# Editing a minibinder against a bacterial ImmA/IrrE family metallo-endopeptidase

Our target is a bacterial metallo-endopeptidase of the ImmA/IrrE family.

Target sequence: MSSPDPDRLRAVFHRVERMIEDRWQIPVSVTDVPNPFTGDLDGRIIKVEFDLDVEDSLFILVHLFGHTVQWNVCEKAREIAFRKPGGVWSEAALKEVADYESEACRYSLQLLHDAGVHDLDQWVADFAACDTAYLMHFYKTGEKRPFREFWKDGSPVLGPLPIPEFHPTQWLSRYDGTVV

Starting binder: MTDEEAERVLAVMPRVFIERYGDPETGFTYDPAKLERLMARLAGNPDALAEQWEVYKADYPDLVRKHEQ

The two are predicted to dock like this:
């Protein structure tokens, strides 16, 4: 299993954090988040759990930014965000969840590209695929399995999605993230 | 952050953490090992401590006030 250099990932985290705060005035805090969550968002702020390795920290940061965009520009995305895992869901509803998560990762990739980071495209693709498989299992069964059990190298590279103009607005807080 | 301020914050911050996670109405589980790791990370790093304290003051102002007396 080939992971990017941790020092590189740490540098990218700080660069992206700075861009999020400067361009959109979205505060990013590295702080304690209640177990078993790894992040929190409300549409206006982003929190990342302090007790993560750098790889998980960077993914959560850019992923929650993607959801922050979605929540600010799409009412349907907010509705999907609050669906309860383990319920009775049609295949169409599960596809909506998968598309919601995949779209967030496309915004994540665009954020990285806007920050001048082009060497992580495969990494984003593999994390996104892992995240989707993890969440689909959770939504279908109600069971959380360790995130890295769903990891596969070489997933198709994502197409970045241009970030629309928005003004961060506070919505209901939703703790988020993966069990790591 | 002065040494005096850091010492005060290091004494108060664990109390805020414990009360935030120890409230049965939230449903969150108190994790003493995570608190220990948090405090260990902050004790040797005054810049990180100051940043974390600003987060606590912004997010839990009533708890901070209560435990600072």
């Amino acid at each position: 299993m080939s992971s990017p250099d941790p020092d590189r990932l740490r540098a990218v985290f700080h660069r992206v954090e700075r861009m999020i705060e400067d361009r959109w005035q979205i505060p990013v805090s590295v702080t304690d988040v209640p177990n078993p969550f790894t992040g929190d968002l409300d549409g206006r702020i982003i929190k990342v759990e302090f007790d993560l390795d750098v790889e998980d920290s960077l993914f959560i940061l850019v992923h929650l930014f993607g959801h922050t965009v979605q929540w600010n520009v799409c009412e349907k995305a907010r509705e999907i965000a609050f669906r309860k895992p383990g319920g009775v869901w049609s295949e169409a509803a599960l596809k909506e969840v998968a598309d919601y998560e995949s779209e967030a990762c496309r915004y994540s990739l665009q954020l990285l590209h806007d920050a001048g980071v082009h060497d992580l495209d495969q990494w984003v693709a593999d994390f996104a695929a892992c995240d989707t498989a993890y969440l689909m299992h959770f939504y279908k069964t109600g069971e959380k399995r360790p995130f890295r059990e769903f990891w596969k190298d070489g997933s198709p590279v994502l197409g970045p999605l241009p970030i629309p103009e928005f003004h961060p607005t506070q919505w209901l807080s939703r703790y988020d993230g993966t069990v790591v | 952050m002065t040494d005096e301020e850091a010492e005060r914050v290091l004494a108060v911050m664990p109390r805020v953490f414990i009360e935030r996670y120890g409230d049965p109405e939230t449903g969150f589980t108190y994790d003493p090992a995570k608190l220990e790791r948090l405090m260990a990370r902050l004790a040797g790093n005054p810049d990180a401590l100051a940043e974390q304290w600003e987060v606590y003051k912004a997010d839990y102002p009533d708890l901070v006030r209560k435990h600072e007396q």

Every structure and outcome here is a computed prediction, with no binding measurement behind it.

## L38E

We begin in the binder's second helix, where Leu38 rests against the target's Phe50, and replace it with glutamate. By the model, this mutant is far less likely to bind.

Glu38 still reaches Phe50 and also meets the target's Thr31 and Asp32, but the pose shifts. Some contacts form elsewhere, while others go, including the hydrogen bond from the binder's Tyr56 to Asp32. The likely problem is a negative charge placed between an aromatic ring and another carboxylate. We keep the parent sequence.

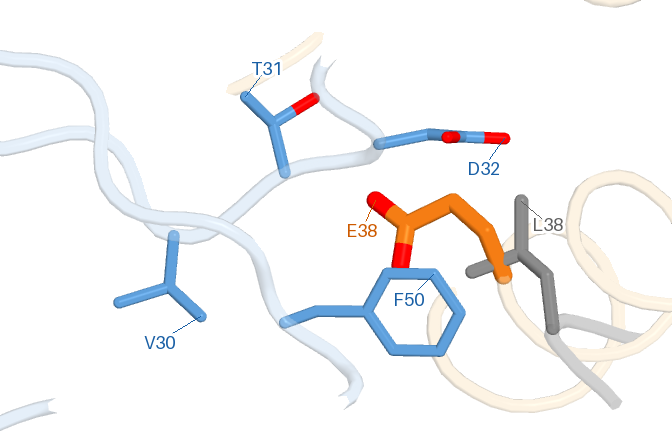
The L38E edit near the target's Thr31, Asp32 and Phe50, with the old side chain in gray, the new one in orange and target residues in blue. Here and below, any dashes link polar atoms that lie close in one sampled model; only those that persist from model to model count as bonds in the text.

## K34Y

Now we put tyrosine in place of the binder's Lys34, on the same helix. The lysine forms a salt bridge with the target's Glu49, hydrogen bonds to Asn35 and the backbone of Val33, and lies against Phe50. The edit is expected to hurt.

Tyr34 packs against Asp32, Glu49 and Phe50 and hydrogen bonds to Glu49, but the salt bridge and the bonds to Val33 and Asn35 are gone. A neutral ring is probably a poor substitute for a positive charge among these acids. The lysine stays.

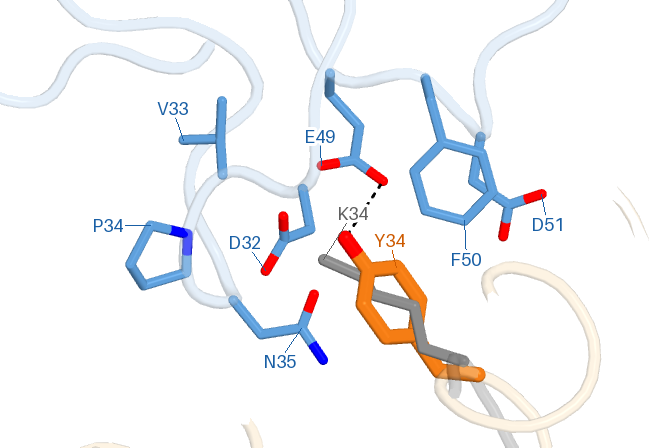
K34Y, with target residues including Asp32, Val33, Asn35, Glu49 and Phe50.

## E7A/N45D/E68A

This mutant changes the binder's Glu7 in the first helix, Asn45 in a loop and Glu68 in the fourth helix. None has a steady contact with the target. The model finds the result more likely to bind, and it becomes the parent sequence.

The new residues make no steady contact either, yet the interface adjusts. The binder's Lys34 adds a salt bridge to the target's Asp32, and both Tyr21 and the backbone of Thr29 hydrogen bond to the backbone of the target's Asn35. Meanwhile, the binder's Asp31 loses its bond to Asn35, and Gln52 stops packing against the target's Thr31. The effect is presumably indirect, and we cannot assign it to any one edit.

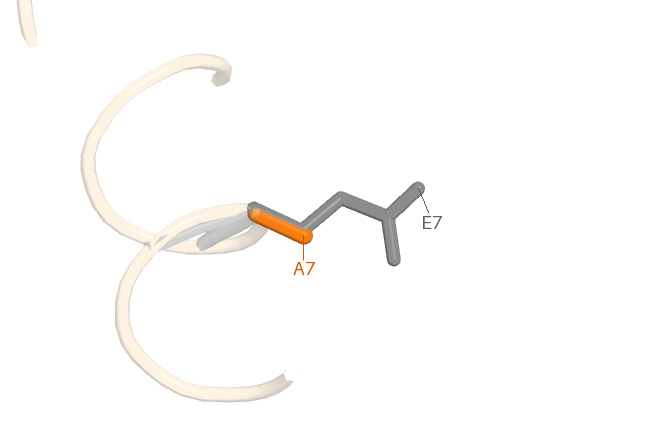
E7A, with the old binder laid onto the new pose and no target residue close enough to draw.

## K34V

We return to the binder's Lys34, which now pairs with both Asp32 and Glu49 on the target, and try valine. Binding becomes much less likely in the model.

Val34 retains only the contact with Phe50. It is short and has no polar group to offer the acids, Asn35 or the Val33 backbone. Taken with the tyrosine mutant, this suggests that the site rewards both reach and positive charge. We keep Lys34.

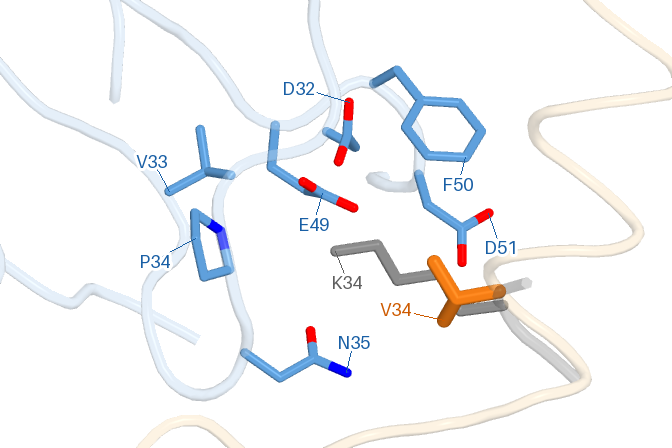
K34V, shown with the target's Asp32, Glu49, Phe50 and neighboring residues.

## Y21Q

In the binder's first helix, Tyr21 hydrogen bonds to the backbone of the target's Asn35. We swap it for glutamine. This edit is expected to help, so we carry it forward in the parent sequence.

Gln21 has no steady contact with the target, so the contacts do not explain the gain. Evidently a hydrogen bond can appear in a model without being worth keeping.

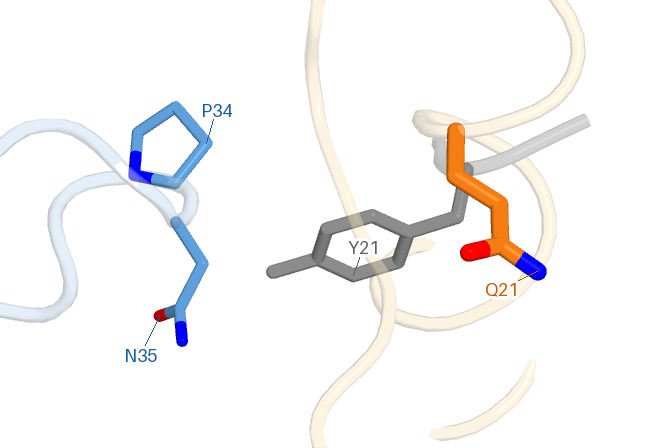
Y21Q beside the target's Pro34 and Asn35.

## F17L/L38Y/R41Q

The binder's Phe17, in the first helix, lies against the target's Asp32, and Leu38 touches Asp32 and Phe50. Arg41, in the second helix, rests on Phe50 and hydrogen bonds to the backbone of Val30. With leucine, tyrosine and glutamine in their places, the mutant is less likely to bind, by the model.

Leu17 only grazes Asp32. Tyr38 adds a hydrogen bond to the target's Thr31, while Gln41 keeps Phe50 but loses Val30. The binder's Gln52 also lets go of Asp32. Weaker contact around Asp32 may be the cost, though we cannot separate the edits, and none is retained.

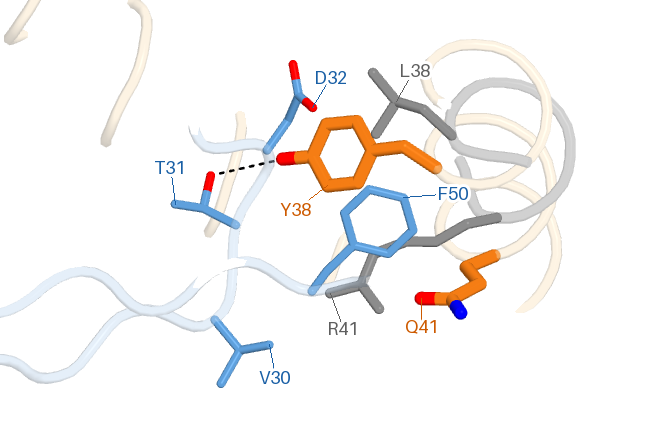
L38Y and R41Q, with the target's Val30, Thr31, Asp32 and Phe50.

## R20Y/T29N/R41M

Here we change the binder's Arg20, a first-helix residue that forms a salt bridge with the target's Asp32 and touches Pro34. We also change Thr29, whose loop backbone bonds to that of Asn35, and Arg41, the partner of Val30 and Phe50. Together, these edits are expected to hurt badly.

Tyr20 hydrogen bonds to Asp32 but cannot pair with its charge. Asn29 has no steady contact, Met41 keeps only Phe50, and the binder's Phe28 loses the target's Tyr175. Removing two positive charges facing an acidic surface is a plausible cause, as is disturbing the loop. The parent sequence stands.

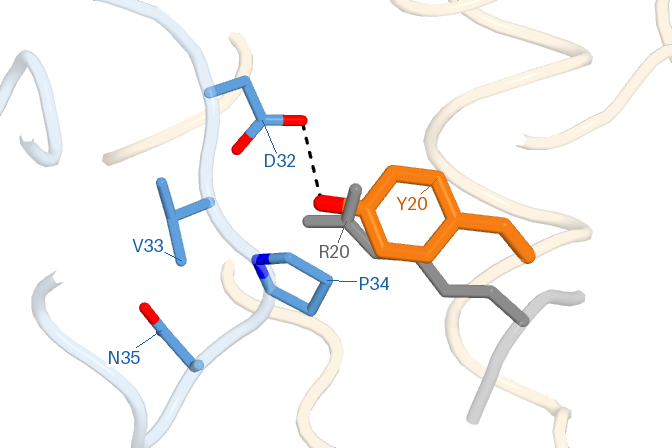
R20Y near the target's Asp32, Val33, Pro34 and Asn35.

## D31N/L38Q/R41K

The binder's Asp31, in the loop, just brushes the target's Asn35, and we make it asparagine. Leu38, against Asp32 and Phe50, becomes glutamine, and Arg41, against Val30 and Phe50, becomes lysine. The model finds this mutant about as likely to bind as the parent sequence, which we keep.

Asn31 remains marginal, Gln38 touches the same residues as leucine, and Lys41 holds Phe50 without the Val30 bond. The binder's Thr29 also gains contact with the target's Pro36. In this combination, position 38 accepts a neutral polar side chain, which suggests that charge was glutamate's problem there.

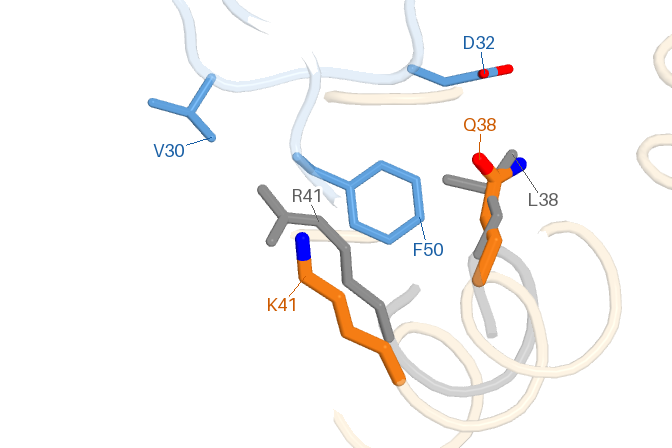
L38Q and R41K alongside the target's Val30, Asp32 and Phe50.

## F17L/T26S/R41L

Next, leucines replace the binder's Phe17, which touches the target's Asp32, and Arg41, which touches Val30 and Phe50. Serine replaces Thr26, a loop residue that skims the target's Phe37. By the model, the chance of binding falls sharply.

Ser26 behaves much like threonine, Leu17 hardly reaches Asp32, and Leu41 keeps only Phe50. Elsewhere, the binder's Gln52 stops packing against Asp32, and Asp59 loses its salt bridge to the target's Lys47. These losses may add up. The Val30 bond alone is an unlikely explanation, since the lysine mutant managed without it. We discard these edits.

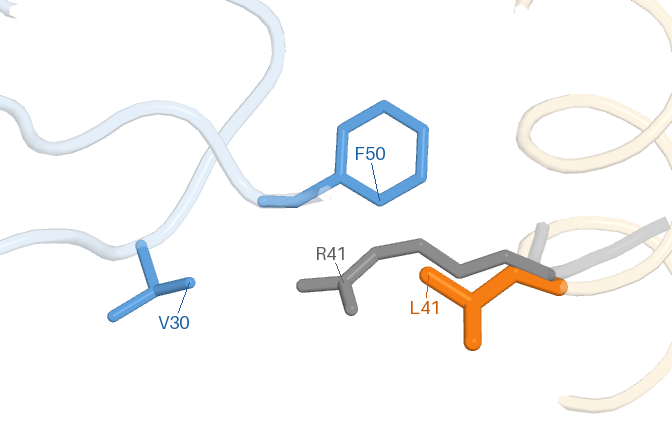
R41L, with the target's Val30 and Phe50.

## F17L/F28L/L38M

The binder's Phe28 sits in the loop, against the target's Pro34, Phe37 and Tyr175. We change it to leucine, along with F17L at Asp32 and L38M at Asp32 and Phe50. This mutant is far less likely to bind, according to the model.

Met38 preserves the old contacts, but Leu28 reaches only Pro34, and Leu17 again has little hold on Asp32. The loss of aromatic surface probably matters, although we cannot apportion it between the two rings. The parent sequence is unchanged.

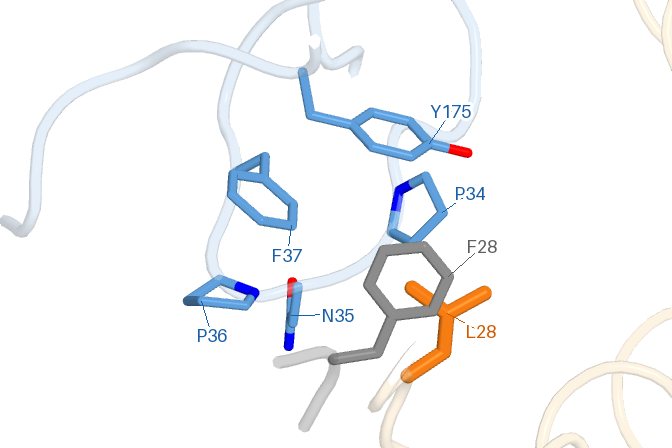
F28L among target residues including Pro34, Phe37 and Tyr175.

## P46L

Pro46, in the binder's third helix, has no steady contact with the target. Replacing it with leucine is expected to make little difference.

Leu46 also stays clear of the interface, and the fold apparently accommodates either residue. We keep the proline.

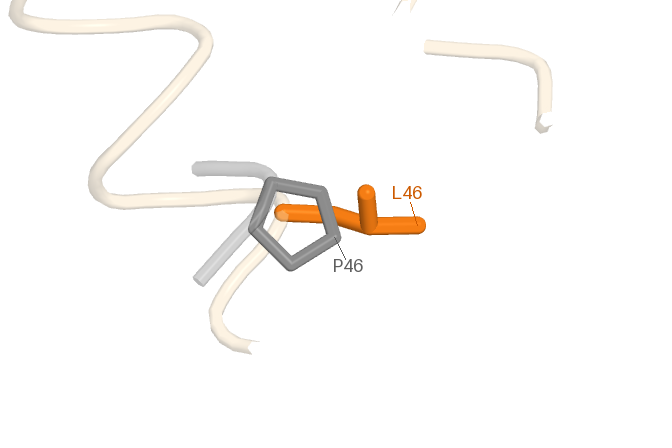
P46L, with no target residue near enough to be drawn.

## F28Y

We now add just a hydroxyl to the binder's Phe28, the ring that meets the target's Pro34, Phe37 and Tyr175. The model expects this to hurt.

Tyr28 touches Asn35 and Phe37, giving up Pro34 and Tyr175. The binder's Asp31 regains a hydrogen bond to Asn35, but Thr29 loses its backbone bond there. The hydroxyl seems to reposition the ring and disturb the loop. With leucine apparently too small to span this patch, phenylalanine looks the best fit of those tried, and it stays.

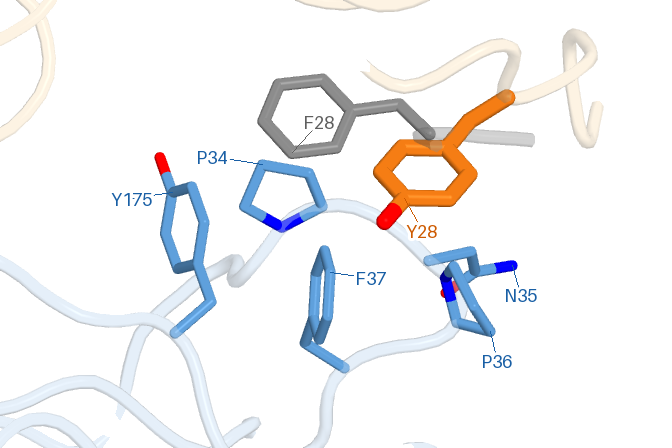
F28Y, with the target's Pro34, Asn35, Pro36, Phe37 and Tyr175.

## F17N/D31Y/R41N

This mutant puts asparagine at the binder's Phe17, which lies against the target's Asp32, and at Arg41, which meets Val30 and Phe50. Tyrosine replaces Asp31, at the fringe of Asn35. The modelled likelihood of binding is about the same, and we stay with the parent sequence.

Asn17 hydrogen bonds to Asp32, Tyr31 packs against Asn35, and Asn41 scarcely touches Phe50. Gains and losses may be cancelling. So position 17 need not be aromatic: perhaps it only needs to engage Asp32, which leucine does poorly.

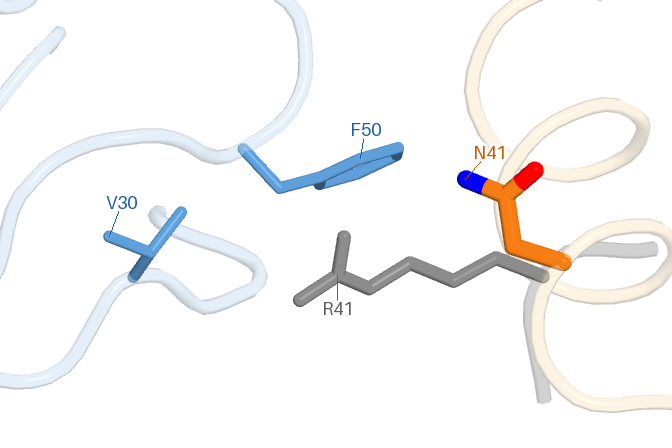
R41N, shown with the target's Val30 and Phe50.

## Y60F

Tyr60, in a loop after the binder's third helix, lightly touches the target's Pro34 and Tyr175. We remove its hydroxyl, and the edit is expected neither to help nor to hurt.

Phe60 settles against Pro34 without any clear benefit, so the hydroxyl probably contributes little at this edge. We keep the tyrosine.

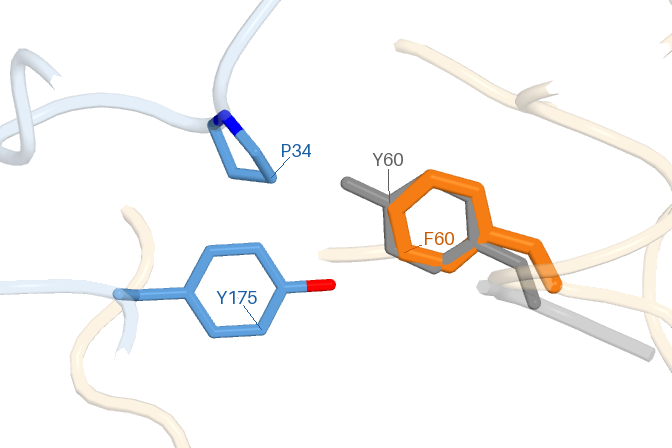
Y60F near the target's Pro34 and Tyr175.

## Y56M

The binder's Tyr56, in the third helix, both packs against the target's Asp32 and hydrogen bonds to it. With methionine there, the mutant is much less likely to bind, by the model.

Met56 makes no steady contact with the target, and a restored bond from the binder's Asp31 to Asn35 does not compensate. Tyrosine's rigid ring probably holds its hydroxyl where the carboxylate can use it, and methionine offers neither feature. Tyr56 stays.

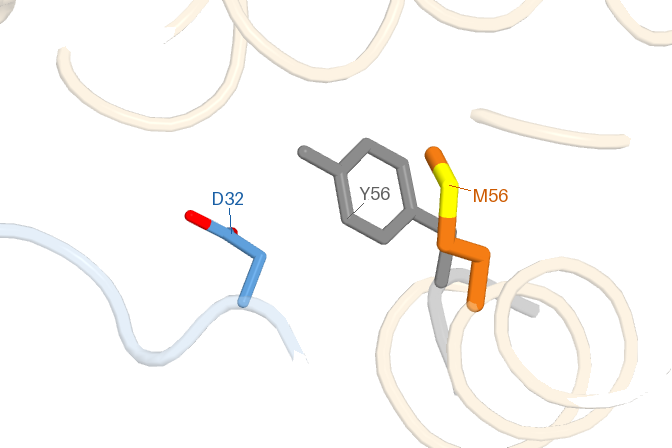
Y56M beside the target's Asp32.

## The resulting design

The best design overall carries E7A/Y21Q/N45D/E68A. By the model, it is far more likely to bind than the starting binder, and its interface is predicted with confidence, although none of the new residues steadily touches the target.

Final binder: MTDEEAARVLAVMPRVFIERQGDPETGFTYDPAKLERLMARLAGDPDALAEQWEVYKADYPDLVRKHAQ

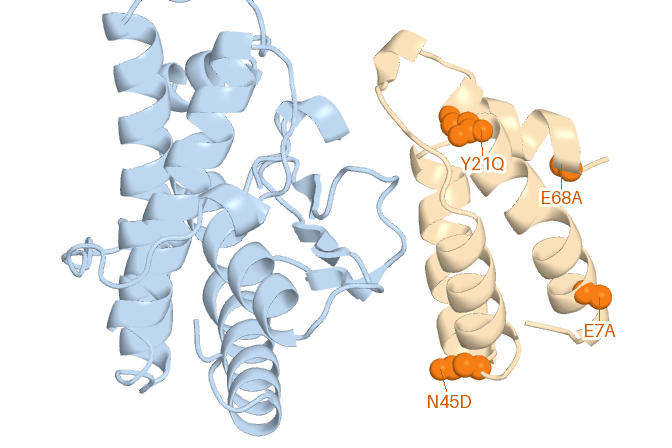
The final complex, with the target in pale blue, the binder in pale orange and the side chains that differ from the start as orange spheres.

## What this target wants

The predictions favor a binder that surrounds the target's Asp32 with positive charges and hydrogen-bond donors, here Arg20, Lys34, Gln52 and Tyr56. Single edits make the strongest case for Lys34, which also pairs with the target's Glu49, and for Tyr56.

They also favor phenylalanine at binder position 28, spanning the target's Pro34, Phe37 and Tyr175, with the neighboring Thr29 backbone bonded to Asn35. The binder's Leu38 and Arg41 cover the target's Phe50. Salt bridges from the binder's Arg37 and Asp59 to the target's Asp51 and Lys47 complete the interface, though neither position was edited.

On the binder, the predictions argue against an acid at 38, a neutral residue at 34, tyrosine at 28 and methionine at 56. Leucine at 17 and hydrophobic replacements at 41 also look unfavorable, but were tried only alongside other edits. Positions 31, 46 and 60 appear tolerant, and position 21 does better with glutamine than tyrosine. With the central contacts preserved, residues outside the interface are worth exploring too.